# A minibinder's interface with an AlpA family regulator

The target is an AlpA family transcriptional regulator from Rhodanobacteraceae.

Target sequence: MGHFDIPAAQPIRFLKLPEVLHRLGISRSEFFRRAHTIPNWPLPIRMGLRCVVYSSAEVDAYMQDCVAKRDQQRAA

Starting binder: SDAEVLEIIDIQEELLKKEAEKGKLSPRIINITALDLMAAIDTEGASDKYVKEFLSKMKKQADKVANGEDKKKIIKEIAKIGRDFFKKVKENQ

Computed backbone of the complex, before any changes:
Amino acid sequence: MGHFDIPAAQPIRFLKLPEVLHRLGISRSEFFRRAHTIPNWPLPIRMGLRCVVYSSAEVDAYMQDCVAKRDQQRAA
Amino acid sequence: SDAEVLEIIDIQEELLKKEAEKGKLSPRIINITALDLMAAIDTEGASDKYVKEFLSKMKKQADKVANGEDKKKIIKEIAKIGRDFFKKVKENQ
């Protein structure tokens, strides 16, 4: 559950790229096109020599920011 | 697909050019690019030697940025490093 559930005690999950793309609902190319251009974009984490993962907290935070921006526009 | 990976390398090269034009090209951005390329290329089957070589070459480019070397040459070399690494991963070395 990623909506307004209380996040205390929720563990950070490390996600491989396919799951990140699935959660964001965007193509692989679009993901990399947005890198470096959006301040709160999820950043890659290296675990060991070749394992690259992304933080579920960063992915969820980005999506929550998108929803918050939509809601700010409606409240104005 | 091969075309998709090569497209992503081109996208990353263009993004680095834009950051350089803004005066924002940094070693941090090069390091992030290295990890993004590893995610895009899917290195699961690649030998450790090729992954270590790729990371070493990318770190050298990050160091060149820190030393104020020619950013246009650095960005061109990064794209070459990415393409060469992709070829080695495909050759199942």

All structures and binding outcomes here are computed, and none has been measured.

## The helical face and the flanking loop

The first mutant of the binder is E7K+V51M. E7 forms a salt bridge with target R33, and V51 rests against target L49 and R50. The change is predicted to be neutral for binding. M51 keeps the same partners, while K7 puts a positive charge beside R33, suggesting that this salt bridge is dispensable. The starting binder remains the working design.

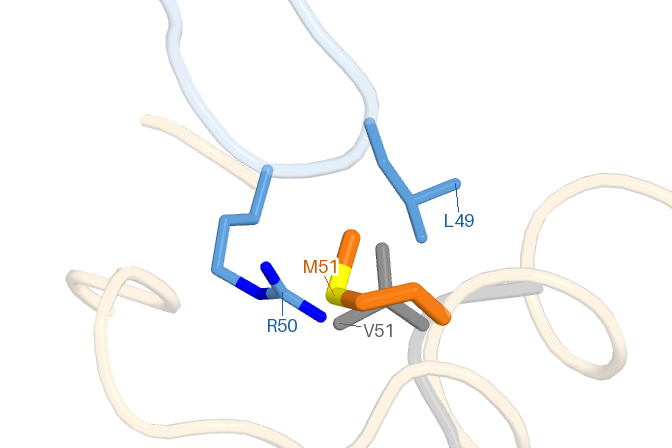
V51M beside target L49 and R50, with the old side chain gray, the new one orange and target residues blue. Dashes in these pictures mark polar contacts in a single prediction; the description keeps to bonds found in a majority of the models.

In Q12L+D36Y, the original Q12 hydrogen-bonds to the backbone of target F32, while D36 touches that residue and hydrogen-bonds to target Y54. The complex is predicted to form more readily, and this becomes the working design. L12 makes only glancing contact, but Y36 lies against target F31, F32, A35, H36, P44 and Y54 and hydrogen-bonds to the backbone of P42. A ring with a polar tip plausibly suits this largely aromatic hollow, although the two changes are not tested separately.

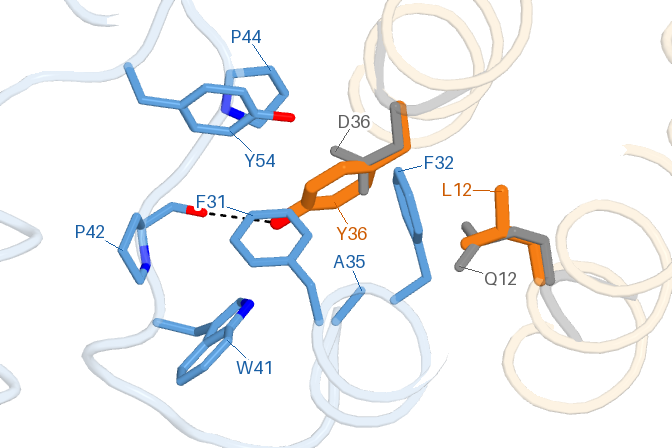
D36Y and Q12L with target F31, F32, A35, P42, P44 and Y54.

L15S+T43V+D48E alters L15, which contacts target R33 and A35; T43, hydrogen-bonded to target R50; and D48, salt-bridged to that same arginine. Predicted engagement intensifies, and all three changes are carried forward. S15 meets target H36, V43 trades hydrogen bonding for nonpolar contact with R50, and E48 lies along R50 while keeping the bridge. Better cover for the arginine's long stem may contribute.

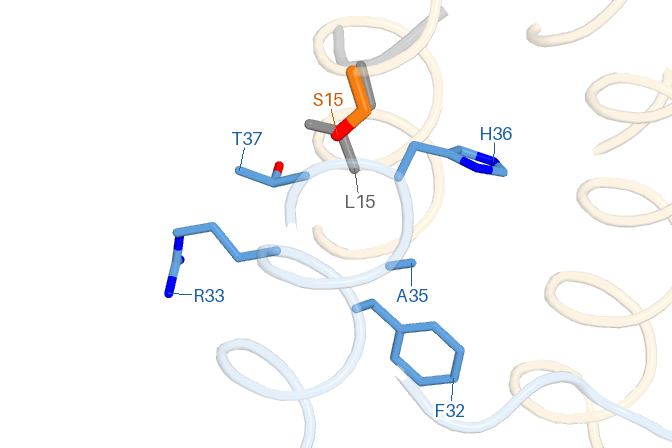
L15S near target F32, R33, A35 and H36.

## The aromatic hollow and the neighboring strands

I32L+Y36F replaces I32, which touches target H36, L43 and P44, and removes the hydroxyl from the tyrosine in the hollow. Predicted binding is down. L32 loses target H36, and F36 loses target F31, Y54 and the bond to P42. The hydroxyl may help seat the ring, though the leucine could share the blame.

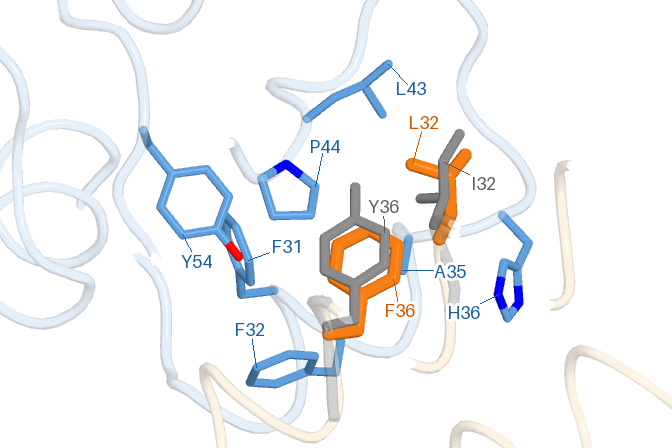
Y36F and I32L among target F31, F32, H36, L43, P44 and Y54.

L35F+L55E changes two leucines that flank target R46, with L35 also reaching target P44. In silico, this looks like a downgrade. F35 keeps both partners and E55 forms a salt bridge with R46, but binder E48 and V51 lose close contact with target R50. An exposed ion pair may be a poor substitute for a snug nonpolar fit.

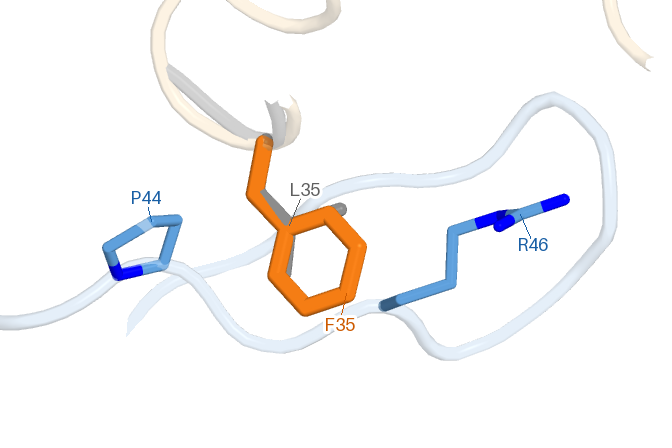
L35F beside target P44 and R46.

L16H+Y36V pairs a change at L16, which only grazes target H36, with another at the tyrosine in the hollow. The modelled grip loosens sharply. H16 finds no lasting partner, and V36 reaches only target F32 and P44. Valine offers neither reach nor a hydrogen-bonding group, which probably explains much of the loss.

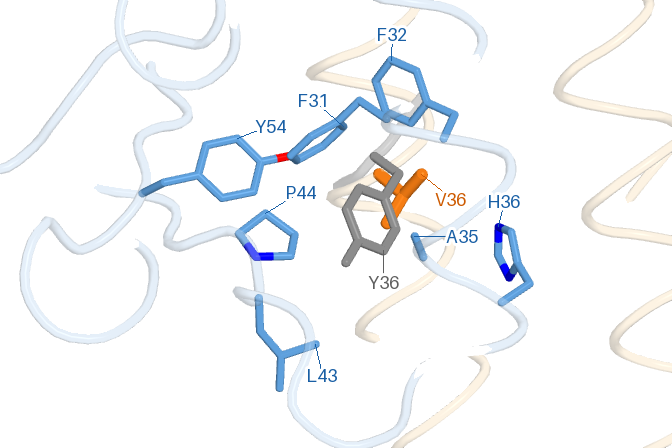
Y36V with target F31, F32, A35, H36, P44 and Y54.

In L35D+M38W+A40Q, the original L35 lies against target P44 and R46, M38 against target R46 and V52, and A40 against target F32, with a backbone hydrogen bond to target R28. The change is predicted to hurt binding severely. D35 pairs with R46 and W38 reaches target R50, but the R28 bond disappears, as does the bridge from binder E44 to target K16. The added bulk and partly buried charge may disturb the fit.

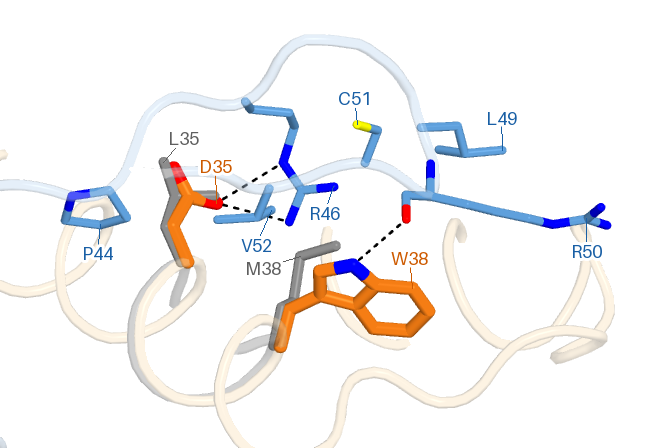
M38W and L35D near target P44, R46, R50 and V52.

I29T+L35M+A40D revisits L35 and A40 and also replaces I29, a neighbor of target H36. The complex is expected to form less readily. T29 keeps its partner and D40 gains a salt bridge with target R28, but M35 loses target R46 and D40 loses target F32. Lost nonpolar contact seems to outweigh the new charge pair.

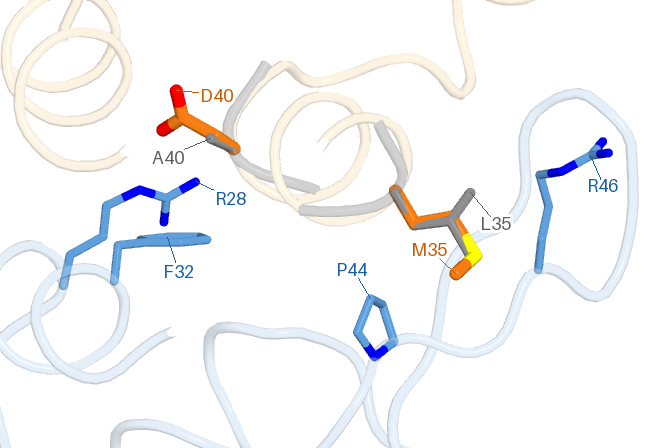
L35M and A40D with target R28, F32, P44 and R46.

## Around target F32, H36 and L49

I11K+L12W replaces two residues touching target F32, with I11 also spanning target S29 and R33. Predicted engagement wanes steeply. K11 shifts to target H36 and W12 to target A35 and H36, both leaving F32, while binder I8, I29 and I32 also lose contacts. Charge and bulk here likely displace the binder's first helix.

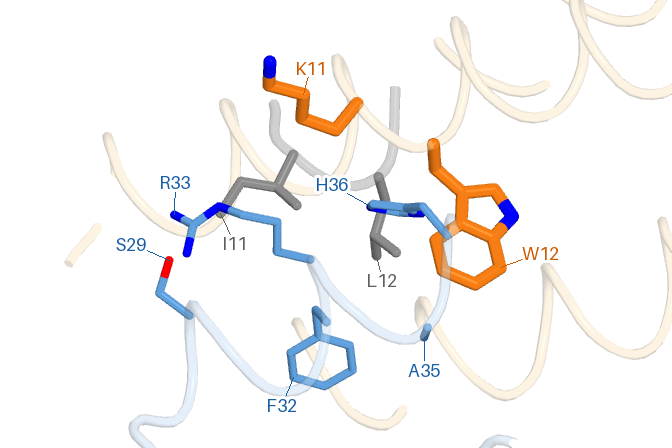
L12W and I11K near target S29, F32, R33, A35 and H36.

In E19G+K52Y, the original E19 brushes target H36 and K52 leans on target L49. Predicted binding is flat, and the working design stands. G19 has no lasting contact and Y52 still meets L49, so these peripheral positions appear tolerant.

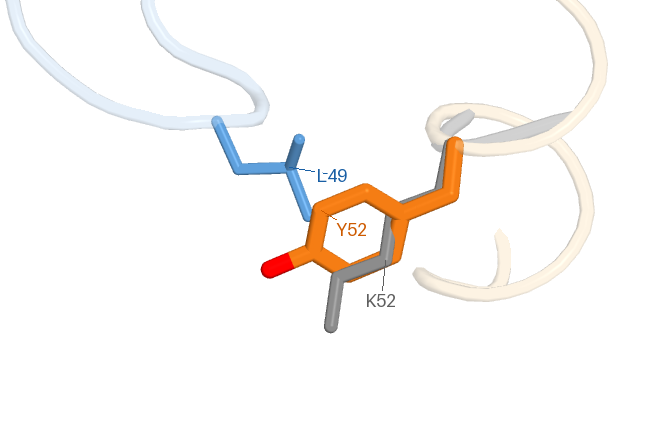
K52Y beside target L49.

Y36E+Y50D+V65L changes the tyrosine in the hollow along with Y50 and V65, neither of which holds a target contact. The computed result looks like a wash, and the changes are not kept. E36 touches target F32, H36 and P44 and hydrogen-bonds to H36, while binder T33 loses its bond to that histidine. D50 and L65 stay out of contact. Unlike phenylalanine or valine, glutamate offers a polar anchor, which may make up for its smaller footprint.

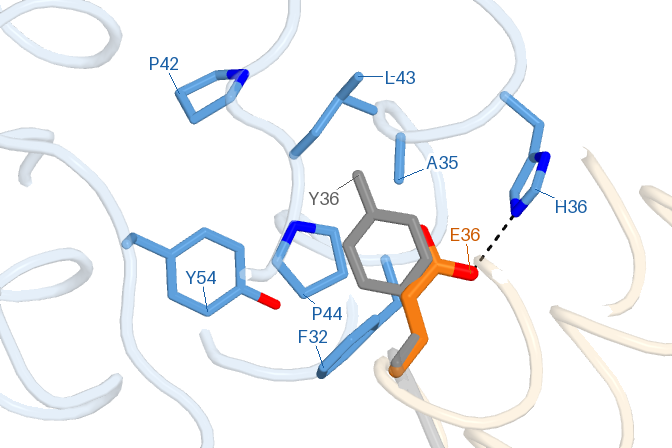
Y36E with target F32, H36, P44 and Y54.

M38D+K52L replaces the methionine against target R46 and V52 and the lysine against target L49. The modelled grip loosens. L52 keeps its partner, whereas D38 gains a salt bridge to R46 and gives up V52. Uncovering that hydrophobic strand residue is a likely cost.

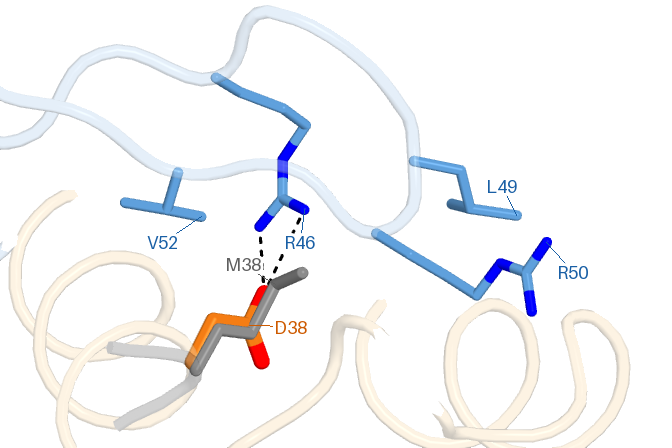
M38D near target R46, L49, R50 and V52.

## The target's arginines and their surroundings

I8K+L55F alters I8, set against target R28 and F32, and L55, beside target R46. The change is predicted to hurt binding badly. K8 keeps its neighbors and hydrogen-bonds to target S29, and F55 stays on R46, but binder Y36 and A39 both lose target Y54. A positive charge near R28, or a ring crowding R46, may shift the central helix.

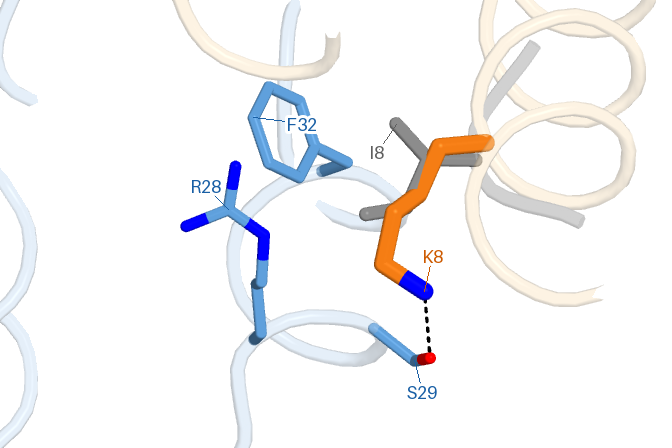
I8K beside target R28, S29 and F32.

T33Y+M38W+L55Q replaces T33, hydrogen-bonded to target H36, together with M38 and L55, which both border target R46. The complex is predicted to form far less readily. Y33 touches H36 without the bond, W38 extends to target L49, and Q55 scarcely reaches R46. Binder I11, I29 and I32 lose contacts too, suggesting that the larger rings unseat the helices.

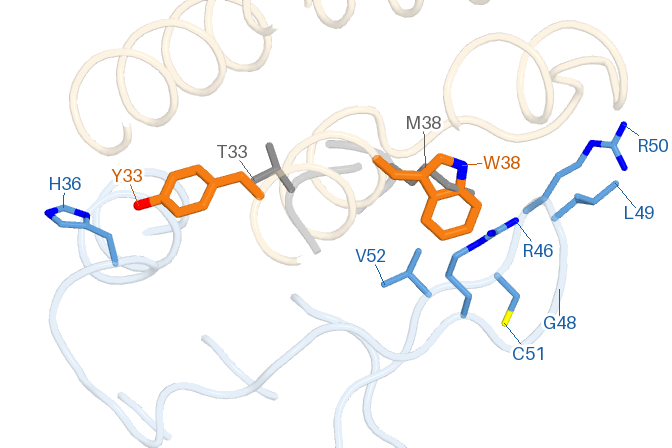
M38W and T33Y with target H36, R46, L49 and V52.

In E4M+A46K, the original E4 forms a salt bridge with target R28, and the backbone of A46 hydrogen-bonds to target R50. Predicted engagement wanes. M4 still touches R28 but cannot pair with its charge, and K46 keeps the backbone bond while bringing a positive charge near R50. Both plausibly worsen the electrostatic match.

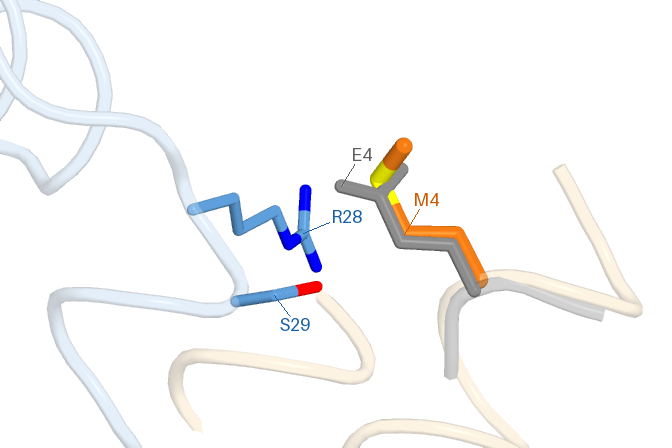
E4M near target R28 and S29.

Y36E+E48D+Y50D again changes the tyrosine in the hollow and the noncontacting Y50, and shortens E48, which is salt-bridged to target R50. Predicted binding is flat, leaving the working design in place. E36 again hydrogen-bonds to target H36, and D48 keeps the bridge, so either acid seems adequate at position 48.

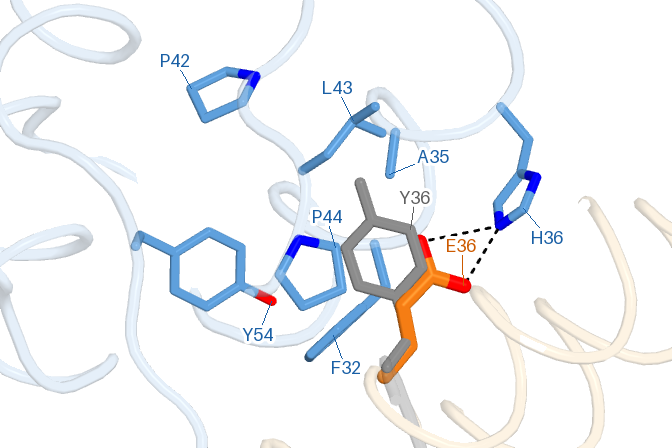
Y36E among target F32, A35, H36, P44 and Y54.

V43D+A46E alters two loop residues that hold target R50, V43 by nonpolar contact and A46 through its backbone. In silico, this looks like a downgrade. D43 only skims the arginine, E46 loses contact, and the bridge from binder E44 to target K16 breaks. Clustered acids may distort the loop rather than attract R50.

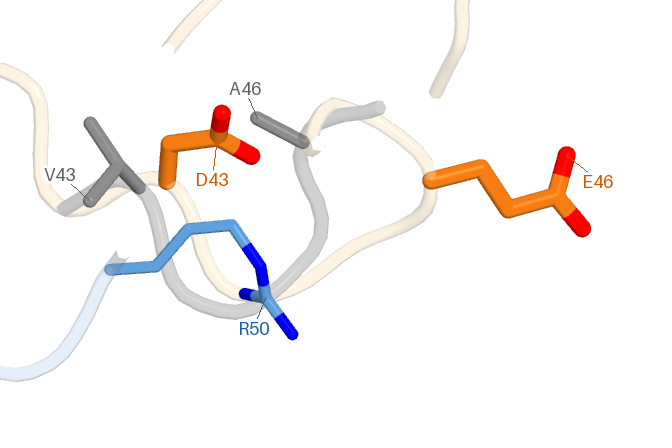
V43D and A46E beside target R50.

## What the target wants

The best design by prediction carries Q12L+L15S+D36Y+T43V+D48E.

Final binder: SDAEVLEIIDILEESLKKEAEKGKLSPRIINITALYLMAAIDVEGASEKYVKEFLSKMKKQADKVANGEDKKKIIKEIAKIGRDFFKKVKENQ

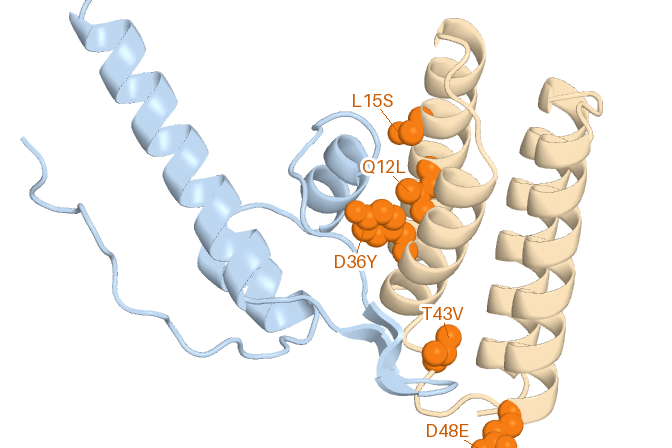
The final complex, with the target pale blue, the binder pale orange and side chains that differ from the start as orange spheres.

The predictions favor a central residue at binder position 36 that has both reach and a hydrogen-bonding tip. Tyrosine fills the hollow around target F32, H36 and P44, and glutamate fares comparably in mutants that also carry Y50D. Around it, they favor moderately sized nonpolar side chains: binder I8, I11, L12 and A40 on target F32, binder I32 and L35 on target P44, and binder M38 and L55 around target R46. Small residues at binder positions 15 and 33 sit well beside target H36.

At the edges, the predictions favor acids at binder positions 4 and 48, facing target R28 and R50, with uncharged V43 and A46 in the loop. Binder positions 7, 19, 51 and 52 appear more forgiving.

The models argue against tryptophan at binder positions 12 and 38, lysine at 8 and 11, and purely nonpolar replacements for Y36, although each was tested alongside other changes. They also discourage trading nonpolar contacts for salt bridges: every mutant that does so at target R28 or R46 is predicted to bind less well.